Researcher: The target is nitrate reductase from Hyphomicrobiales. What site does the minibinder occupy?

Modeller: It lies along an exposed strand edge and covers the neighbouring hydrophobic sheet face and loops. Every structure and outcome here is predicted, and none is measured.

Researcher: The target sequence is: MSGFFNPFAPKARGAGDSSTRIKHWVRKYLPLPDDVVVSVNQISCREAGCPDIETVIGIFRPGEPVQKLRLFRPITDVTEGDVEEASRSALIRRPADPQ

The 94-residue starting binder is: GNDFRFRMSIDESALRRMRNGEISEADVRQPRRFLKRSVREARRERRAIVRRALREDGSPEALAIARAILADLTDAAVRRIHRGIDRFFRRLLQ

Backbone model:
């Protein structure tokens, strides 16, 4: 059985409750003043076999470069632990050069 | 196609501030630019991943699948998503 395999697992759908939880977790683990904007973004490709899904969190502090957190899974699959770990790494790596 | 998709959600307290007239064009410039760049980078990365996978399995079946995926990862798809991002921020500023 030959066949092209997708090196990335398939897809998820967007979820409003999931993004609200992620924003809450981001604010729980990062000290963010009220004037900091947080966005939670999912980039997906529905085509079978497409490298599927990435959650990109943008943290917009006034007068600073944007801070970016990347999670290689759908918004609906992001866990509190995922956010805690990404946030902890970000505190070590101050955001002048997001990775 | 429209199989390459972008979904955005913004912090509720930031939305409240924007609704009260505290957000200006200057305040949204960086977020808008960041989101548009993220879409371009995602397209580039996904195309690179697909091409790499083809190098490892160049069968006719893999080629057909890769062609379908790459047909969704076009400049036009990026432009469509960028227009959506622009519409979102225009609504926030009205």
């Amino acid at each position: 059985m030959s066949g092209f395999f997708n090196p990335f697992a398939p897809k998820a759908r967007g979820a409003g409750d999931s993004s609200t939880r992620i924003k809450h977790w981001v604010r729980k683990y990062l000290p963010l003043p009220d004037d900091v904007v947080v966005s939670v973004n999912q980039i997906s490709c529905r085509e079978a076999g497409c490298p599927d899904i990435e959650t990109v969190i943008g943290i917009f502090r006034p007068g600073e470069p944007v801070q970016k957190l990347r999670l290689f899974r759908p918004i609906t699959d992001v866990t509190e632990g995922d956010v805690e770990e990404a946030s902890r790494s970000a505190l070590i790596r101050r955001p002048a050069d997001p990775q | 196609g429209n199989d390459f998709r972008f979904r955005m959600s913004i912090d509720e307290s930031a939305l409240r501030r924007m609704r009260n007239g505290e957000i200006s064009e200057a305040d949204v410039r960086q977020p808008r630019r960041f989101l548009k760049r993220s879409v371009r980078e995602a397209r580039r990365e996904r195309r690179a991943i697909v091409r790499r996978a083809l190098r490892e399995d160049g069968s006719p079946e893999a080629l057909a699948i890769a062609r379908a995926i790459l047909a969704d990862l076009t400049d036009a798809a990026v432009r469509r998503i960028h227009r959506g991002i622009d519409r979102f921020f225009r609504r926030l500023l009205q």

What happens with Phe34 to Leu plus Ile49 to Leu, in the binder's second helix?

Modeller: That design is far inferior by the score to the baseline, meaning the best design so far. Phe34 originally lies against target Val56, Gly58, Phe60, Val66 and Lys68, and Ile49 against target Pro51. No reliable pose emerges afterwards. Leucine may cover the broad patch less well than a ring, but either mutation could be responsible.

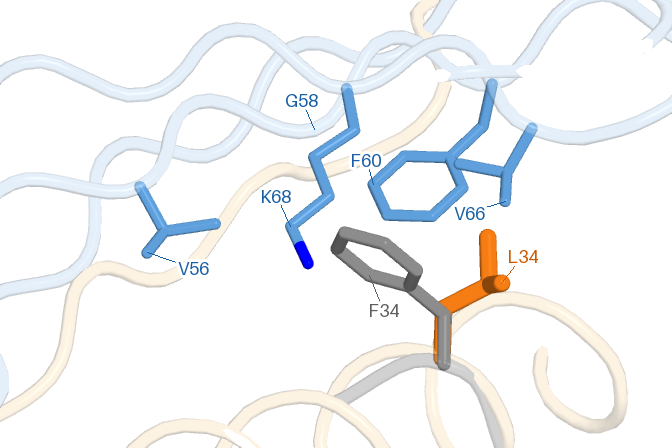
Phe34 to Leu on the earlier pose, with the old side chain gray, the new orange, and target residues including Val56, Phe60 and Val66 blue. Throughout, dashed lines are the polar contacts of just the one model drawn; the text counts only contacts that most of the models share.

Researcher: And Asp11 to Ile, in the loop after the binder's strand?

Modeller: Far inferior by the score. Asp11 makes a salt bridge with target Arg27 and a backbone hydrogen bond with target Val38. The variant cannot be placed with confidence, but isoleucine has no charge to offer arginine, which may matter.

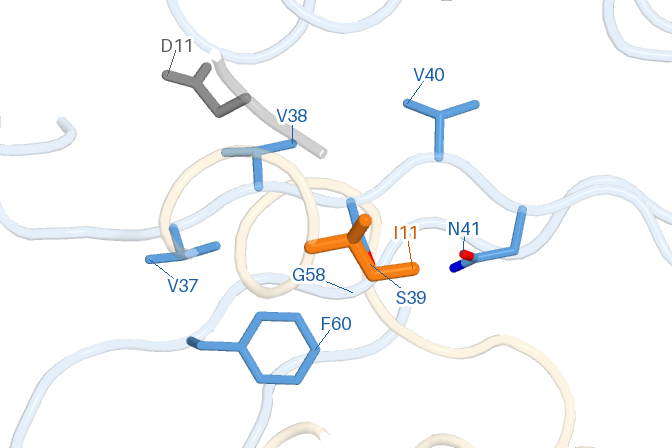
Asp11 to Ile, overlaid on the earlier pose, with target Val37, Val38 and Ser39.

Researcher: What about Pro31 to Ile, in the second helix?

Modeller: This design is far superior by the score and becomes the baseline. Proline touches target Phe60, whereas isoleucine reaches both Phe60 and Val37. It probably fills that hydrophobic patch better, and it restores a backbone NH to the helix. The pose also shifts, with binder Asp11 gaining a salt bridge to target Lys23 and losing its backbone bond to Val38.

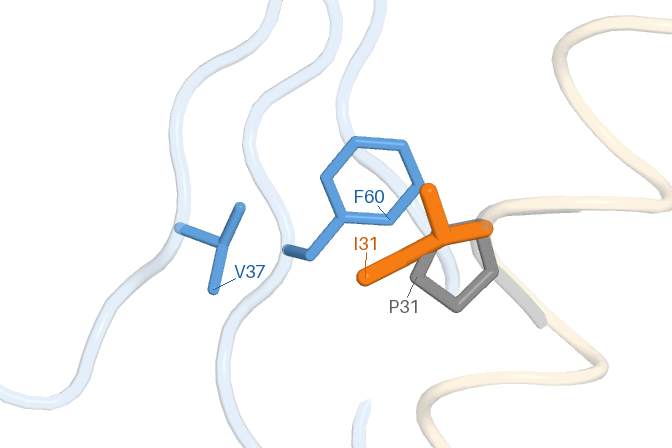
Pro31 to Ile, with target Val37 and Phe60.

Researcher: How does Ile10 to Gly fare, just past the strand?

Modeller: By the score, it is far inferior. Ile10 rests on target Ser39, and the variant has no dependable pose. Glycine removes the side chain and may loosen the loop.

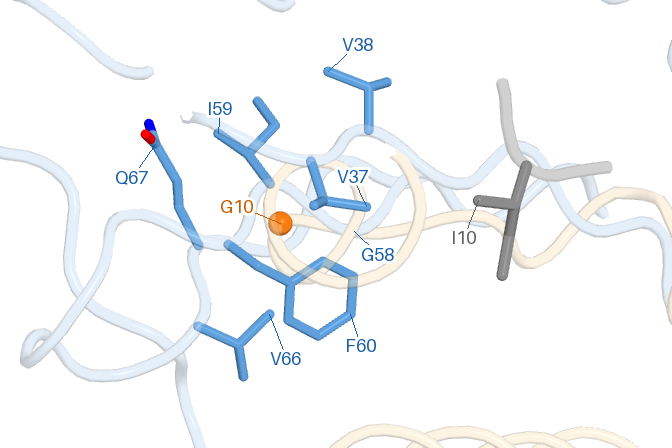
Ile10 to Gly on the earlier pose, with target Val37, Val38 and Phe60.

Researcher: Glu45 to Trp, in the second helix?

Modeller: The design is far inferior by the score. Glu45 pairs with target Arg70, despite lying near the like-charged Glu54. Tryptophan finds no lasting contact, the pose moves, and binder Arg46 loses its salt bridge to target Glu54. A bulky ring seems ill suited to this charged spot.

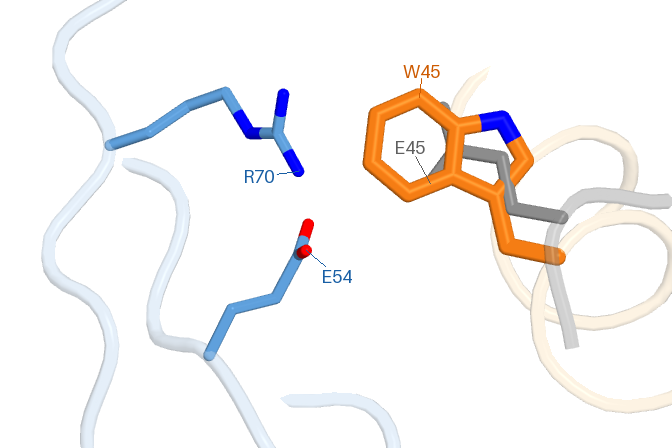
Glu45 to Trp, with target Glu54 and Arg70.

Researcher: And Glu41 to Lys, one turn earlier?

Modeller: That is far inferior by the score, with no trustworthy placement. Glu41 forms a salt bridge with target Lys68, so reversing its charge plausibly turns attraction into repulsion.

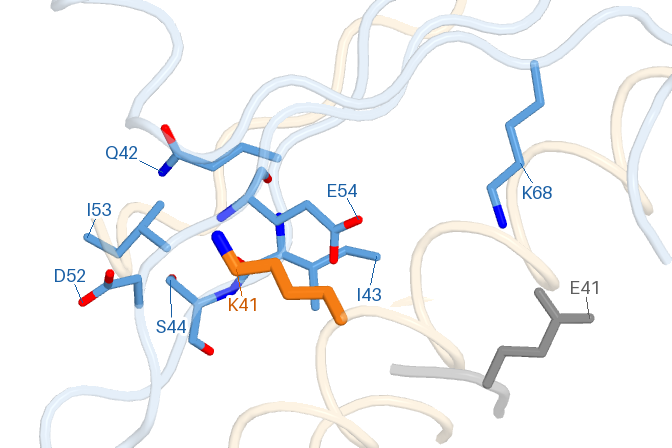
Glu41 to Lys on the earlier pose, with target Ile43, Glu54 and Lys68.

Researcher: What does Arg19 to Asp do, in the first helix?

Modeller: It leaves the design far inferior by the score and its pose uncertain. Arg19 has no persistent target partner, so the contacts do not explain this.

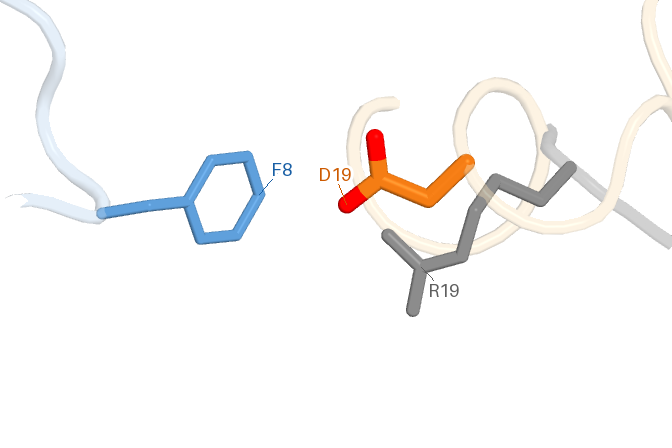
Arg19 to Asp, overlaid on the earlier pose, with target Phe8.

Researcher: Met8 to Ala, in the binder's strand?

Modeller: Superior by the score, so it is carried forward with Ile31. Methionine leans on target Pro7, while alanine only grazes Pro7, Val40 and Asn41. Binder Gln30 gains contact with target Val66 and binder Arg46 pairs with target Asp52, though binder Asp11 loses its bridge to target Arg27. The smaller side chain may let the surrounding interface settle differently.

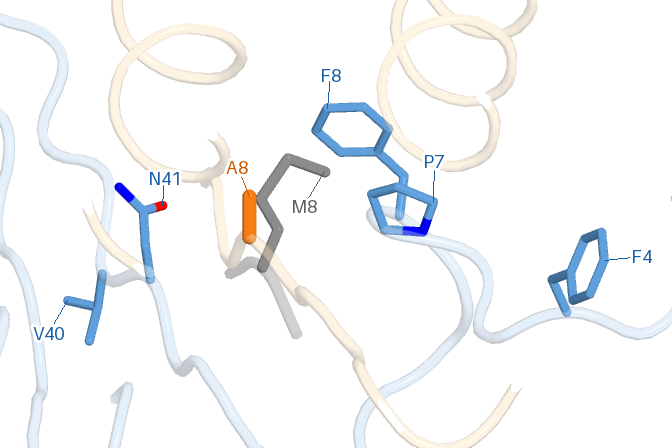
Met8 to Ala, with target Pro7, Val40 and Asn41.

Researcher: What if binder Ile31 goes to Met?

Modeller: The two designs are about level by the score, and Ile31 stays. Both side chains meet target Val37 and Phe60, suggesting that hydrophobic reach matters more here than exact shape.

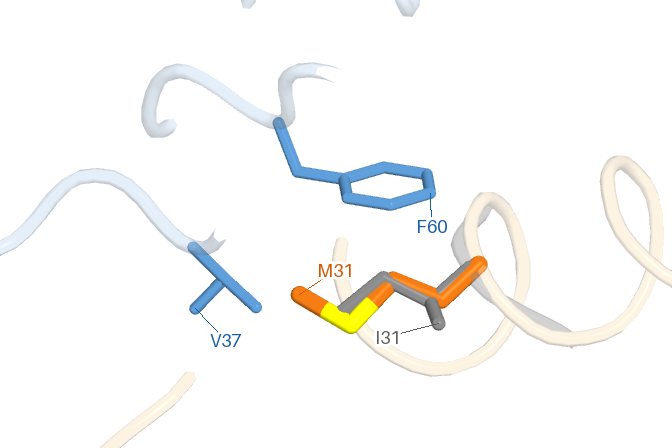
Ile31 to Met, with target Val37 and Phe60.

Researcher: How about Arg7 to Met in the strand, with Arg87 to Ser in the fourth helix?

Modeller: The pair is far inferior by the score and yields no reliable pose. Arg7 lies against target Phe5 and Gln42, bonding to the latter backbone to backbone, while Arg87 has no stable target contact. That makes position 7 a tempting explanation, but neither mutation is tested alone.

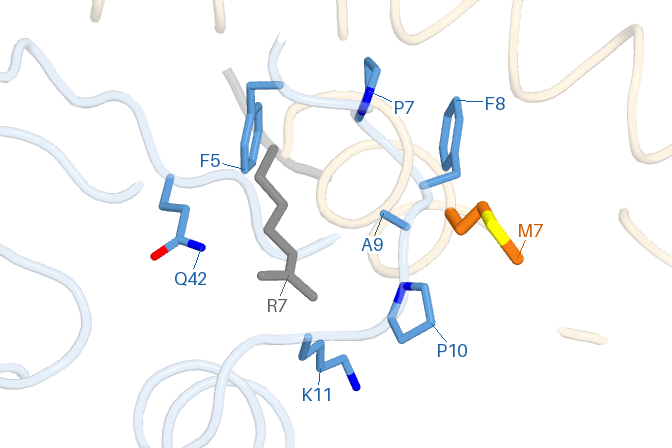
Arg7 to Met on the earlier pose, with target Phe5, Lys11 and Gln42.

Researcher: And Arg7 to Glu, with Asp27 to Leu in the second helix?

Modeller: The score is essentially unchanged, so neither is kept. Glu7 retains the backbone bond to target Gln42 without arginine's packing. Leu27 keeps contact with target Pro62 and trades a hydrogen bond to the Gly63 backbone for contact with Phe60. Gains and losses may cancel, and arginine is evidently replaceable in this combination.

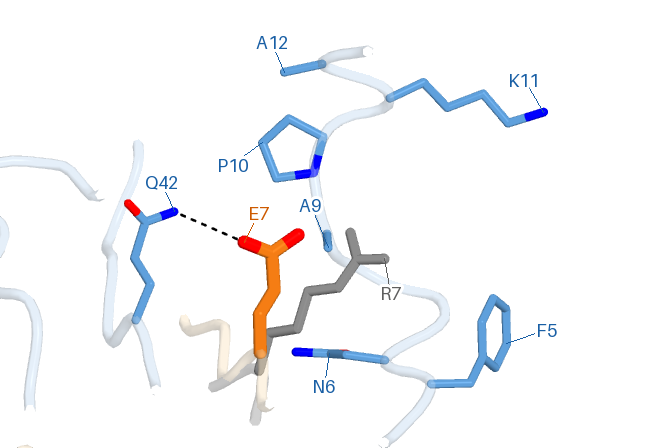
Arg7 to Glu, with target Phe5, Lys11 and Gln42.

Researcher: Ser38 to Tyr in the second helix, together with Arg80 to Met in the fourth?

Modeller: This design is far inferior by the score, and its placement is unresolved. Ser38 brushes target Asn41, Ile43 and Val56, while Arg80 makes no consistent contact. Tyrosine might crowd the sheet, although an effect of Met80 cannot be excluded.

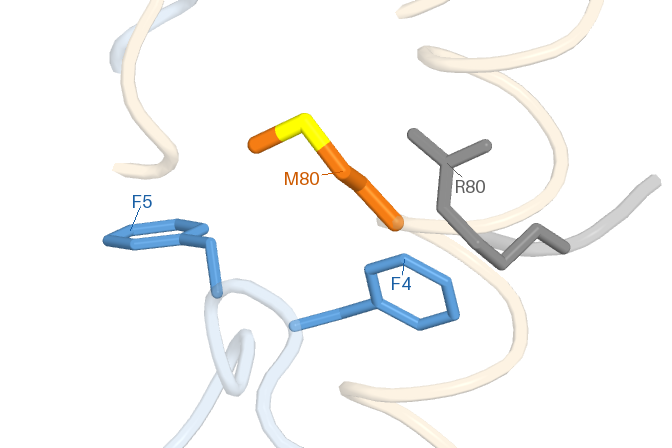
Arg80 to Met on the earlier pose, with target Phe4 and Phe5.

Researcher: What about binder Arg46 to Met in the second helix, plus Asp72 to Gln in the third?

Modeller: Together they are superior by the score, and both join the baseline. Arginine bonds to the backbone of target Ile43 and Pro51 and pairs with Asp52, whereas methionine nestles against target Ser44, Cys45, Pro51 and Ile53. Gln72 touches target Glu47 without aspartate's like charge. Better packing, less repulsion or both could account for it. Binder Ser38 also gains a hydrogen bond to target Asn41, while binder Glu45 exchanges its bridge to target Arg70 for contact with Ile53.

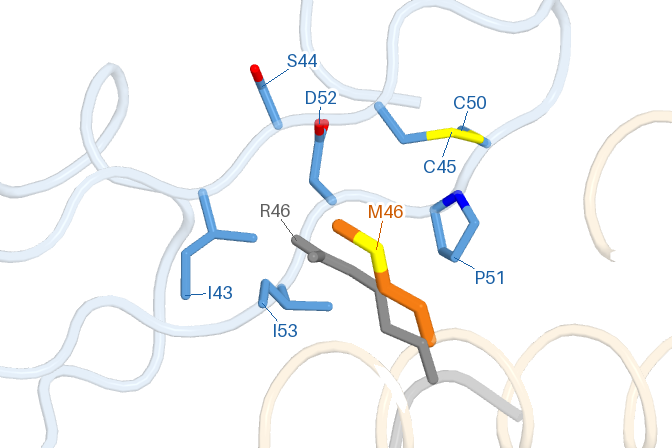
Arg46 to Met, with target Ser44, Cys45, Pro51 and Ile53.

Researcher: Arg5 to Glu, in the strand?

Modeller: It comes out about equal by the score, so Arg5 remains. The backbone bond to target Ser44 persists, and a like-charge encounter with target Arg46 becomes a salt bridge. Such pairs can be worth little when water competes for them, which may apply here.

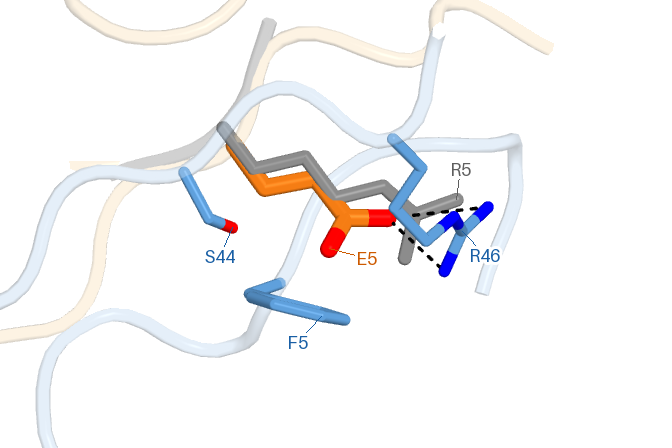
Arg5 to Glu, with target Phe5, Ser44 and Arg46.

Researcher: And Ser9 to Lys, further along that strand?

Modeller: Far inferior by the score, without a convincing pose. Ser9 hydrogen bonds to target Ser19 and Lys23 and pairs with the Val40 backbone. Lysine is probably too long, and would bring positive charge beside target Lys23.

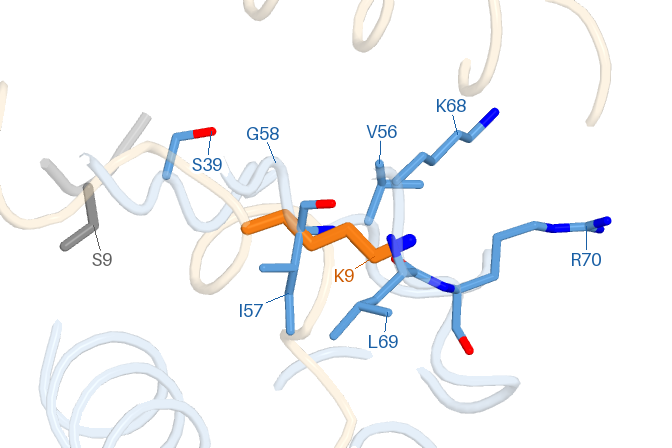
Ser9 to Lys, overlaid on the earlier pose, with target Ser39, Val56 and Lys68.

Researcher: How do Phe6 to Leu in the strand and Ala14 to Leu in the first helix fare?

Modeller: By the score, that combination is far inferior. Phe6 covers target Asn41 and Ile43, but Leu6 only skims Ile43, Ser44 and Cys45. Leu14 adds target Ser39 to alanine's contact with Val37. The pose shifts, and binder Arg5 and Arg7 gain backbone bonds to target Arg46 and Ser44, respectively. The strand appears to slip in register, and either mutation could drive that.

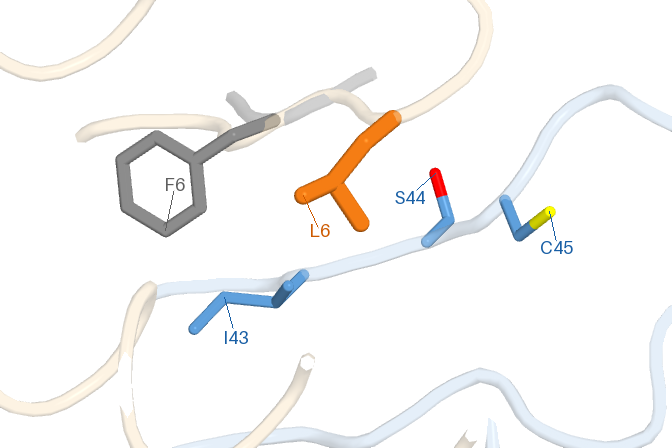
Phe6 to Leu, with the old binder laid onto the new pose, and target Ile43, Ser44 and Cys45.

Researcher: Gln30 to Tyr with Glu45 to His, both in the second helix?

Modeller: The design is inferior by the score, so the baseline stands. Tyr30 adds contact with target Phe60 and keeps the hydrogen bond to the Val66 backbone, but loses the one to Glu64. His45 gives up target Ile53 and scarcely reaches Glu54 and Arg70. Binder Asp27 also loses target Pro62 and Gly63. A poorer fit to that loop may contribute, but the mutations cannot be separated.

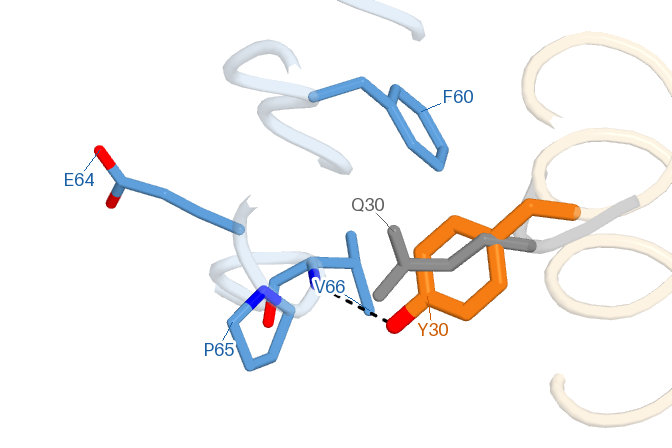
Gln30 to Tyr, with target Phe60, Glu64, Pro65 and Val66.

Researcher: Which design is best overall?

Modeller: The one carrying Met8 to Ala, Pro31 to Ile, Arg46 to Met and Asp72 to Gln. It is far superior to the start by the score, with a confidently predicted interface. Its sequence is: GNDFRFRASIDESALRRMRNGEISEADVRQIRRFLKRSVREARREMRAIVRRALREDGSPEALAIARAILAQLTDAAVRRIHRGIDRFFRRLLQ

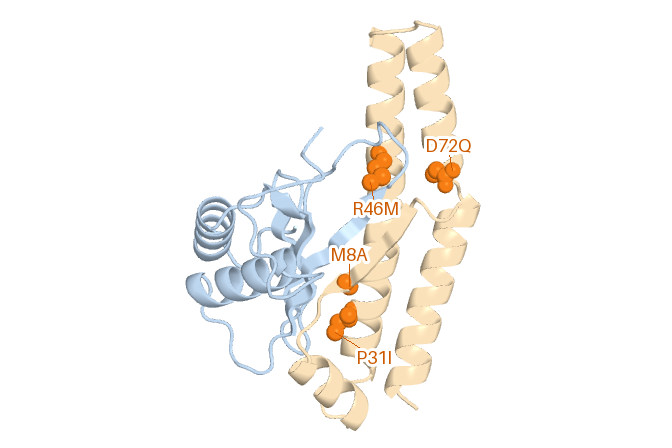
The whole complex, with the target pale blue, the binder pale orange and side chains that differ from the start as orange spheres.

Researcher: So what does this target want from a binder?

Modeller: The predictions favor a strand whose positions 5, 7 and 9 pair with the backbone of target Ser44, Gln42 and Val40. Glutamate can be tolerated at binder positions 5 and 7, while 8 does better small and 9 small and polar. Binder Ile10 is worth retaining, as are acidic residues at 11, facing target Lys23 and Arg27, and at 41, facing target Lys68.

Across the sheet, they favor isoleucine or methionine at binder position 31, against target Val37 and Phe60. Paired mutations give less direct support for binder Phe6 and Phe34, hydrophobic Met46, and neutral Gln72 beside target Glu47.

They disfavor lysine at binder positions 9 and 41, glycine at 10, isoleucine at 11, aspartate at 19, proline at 31, and bulky rings at 45 and possibly 38.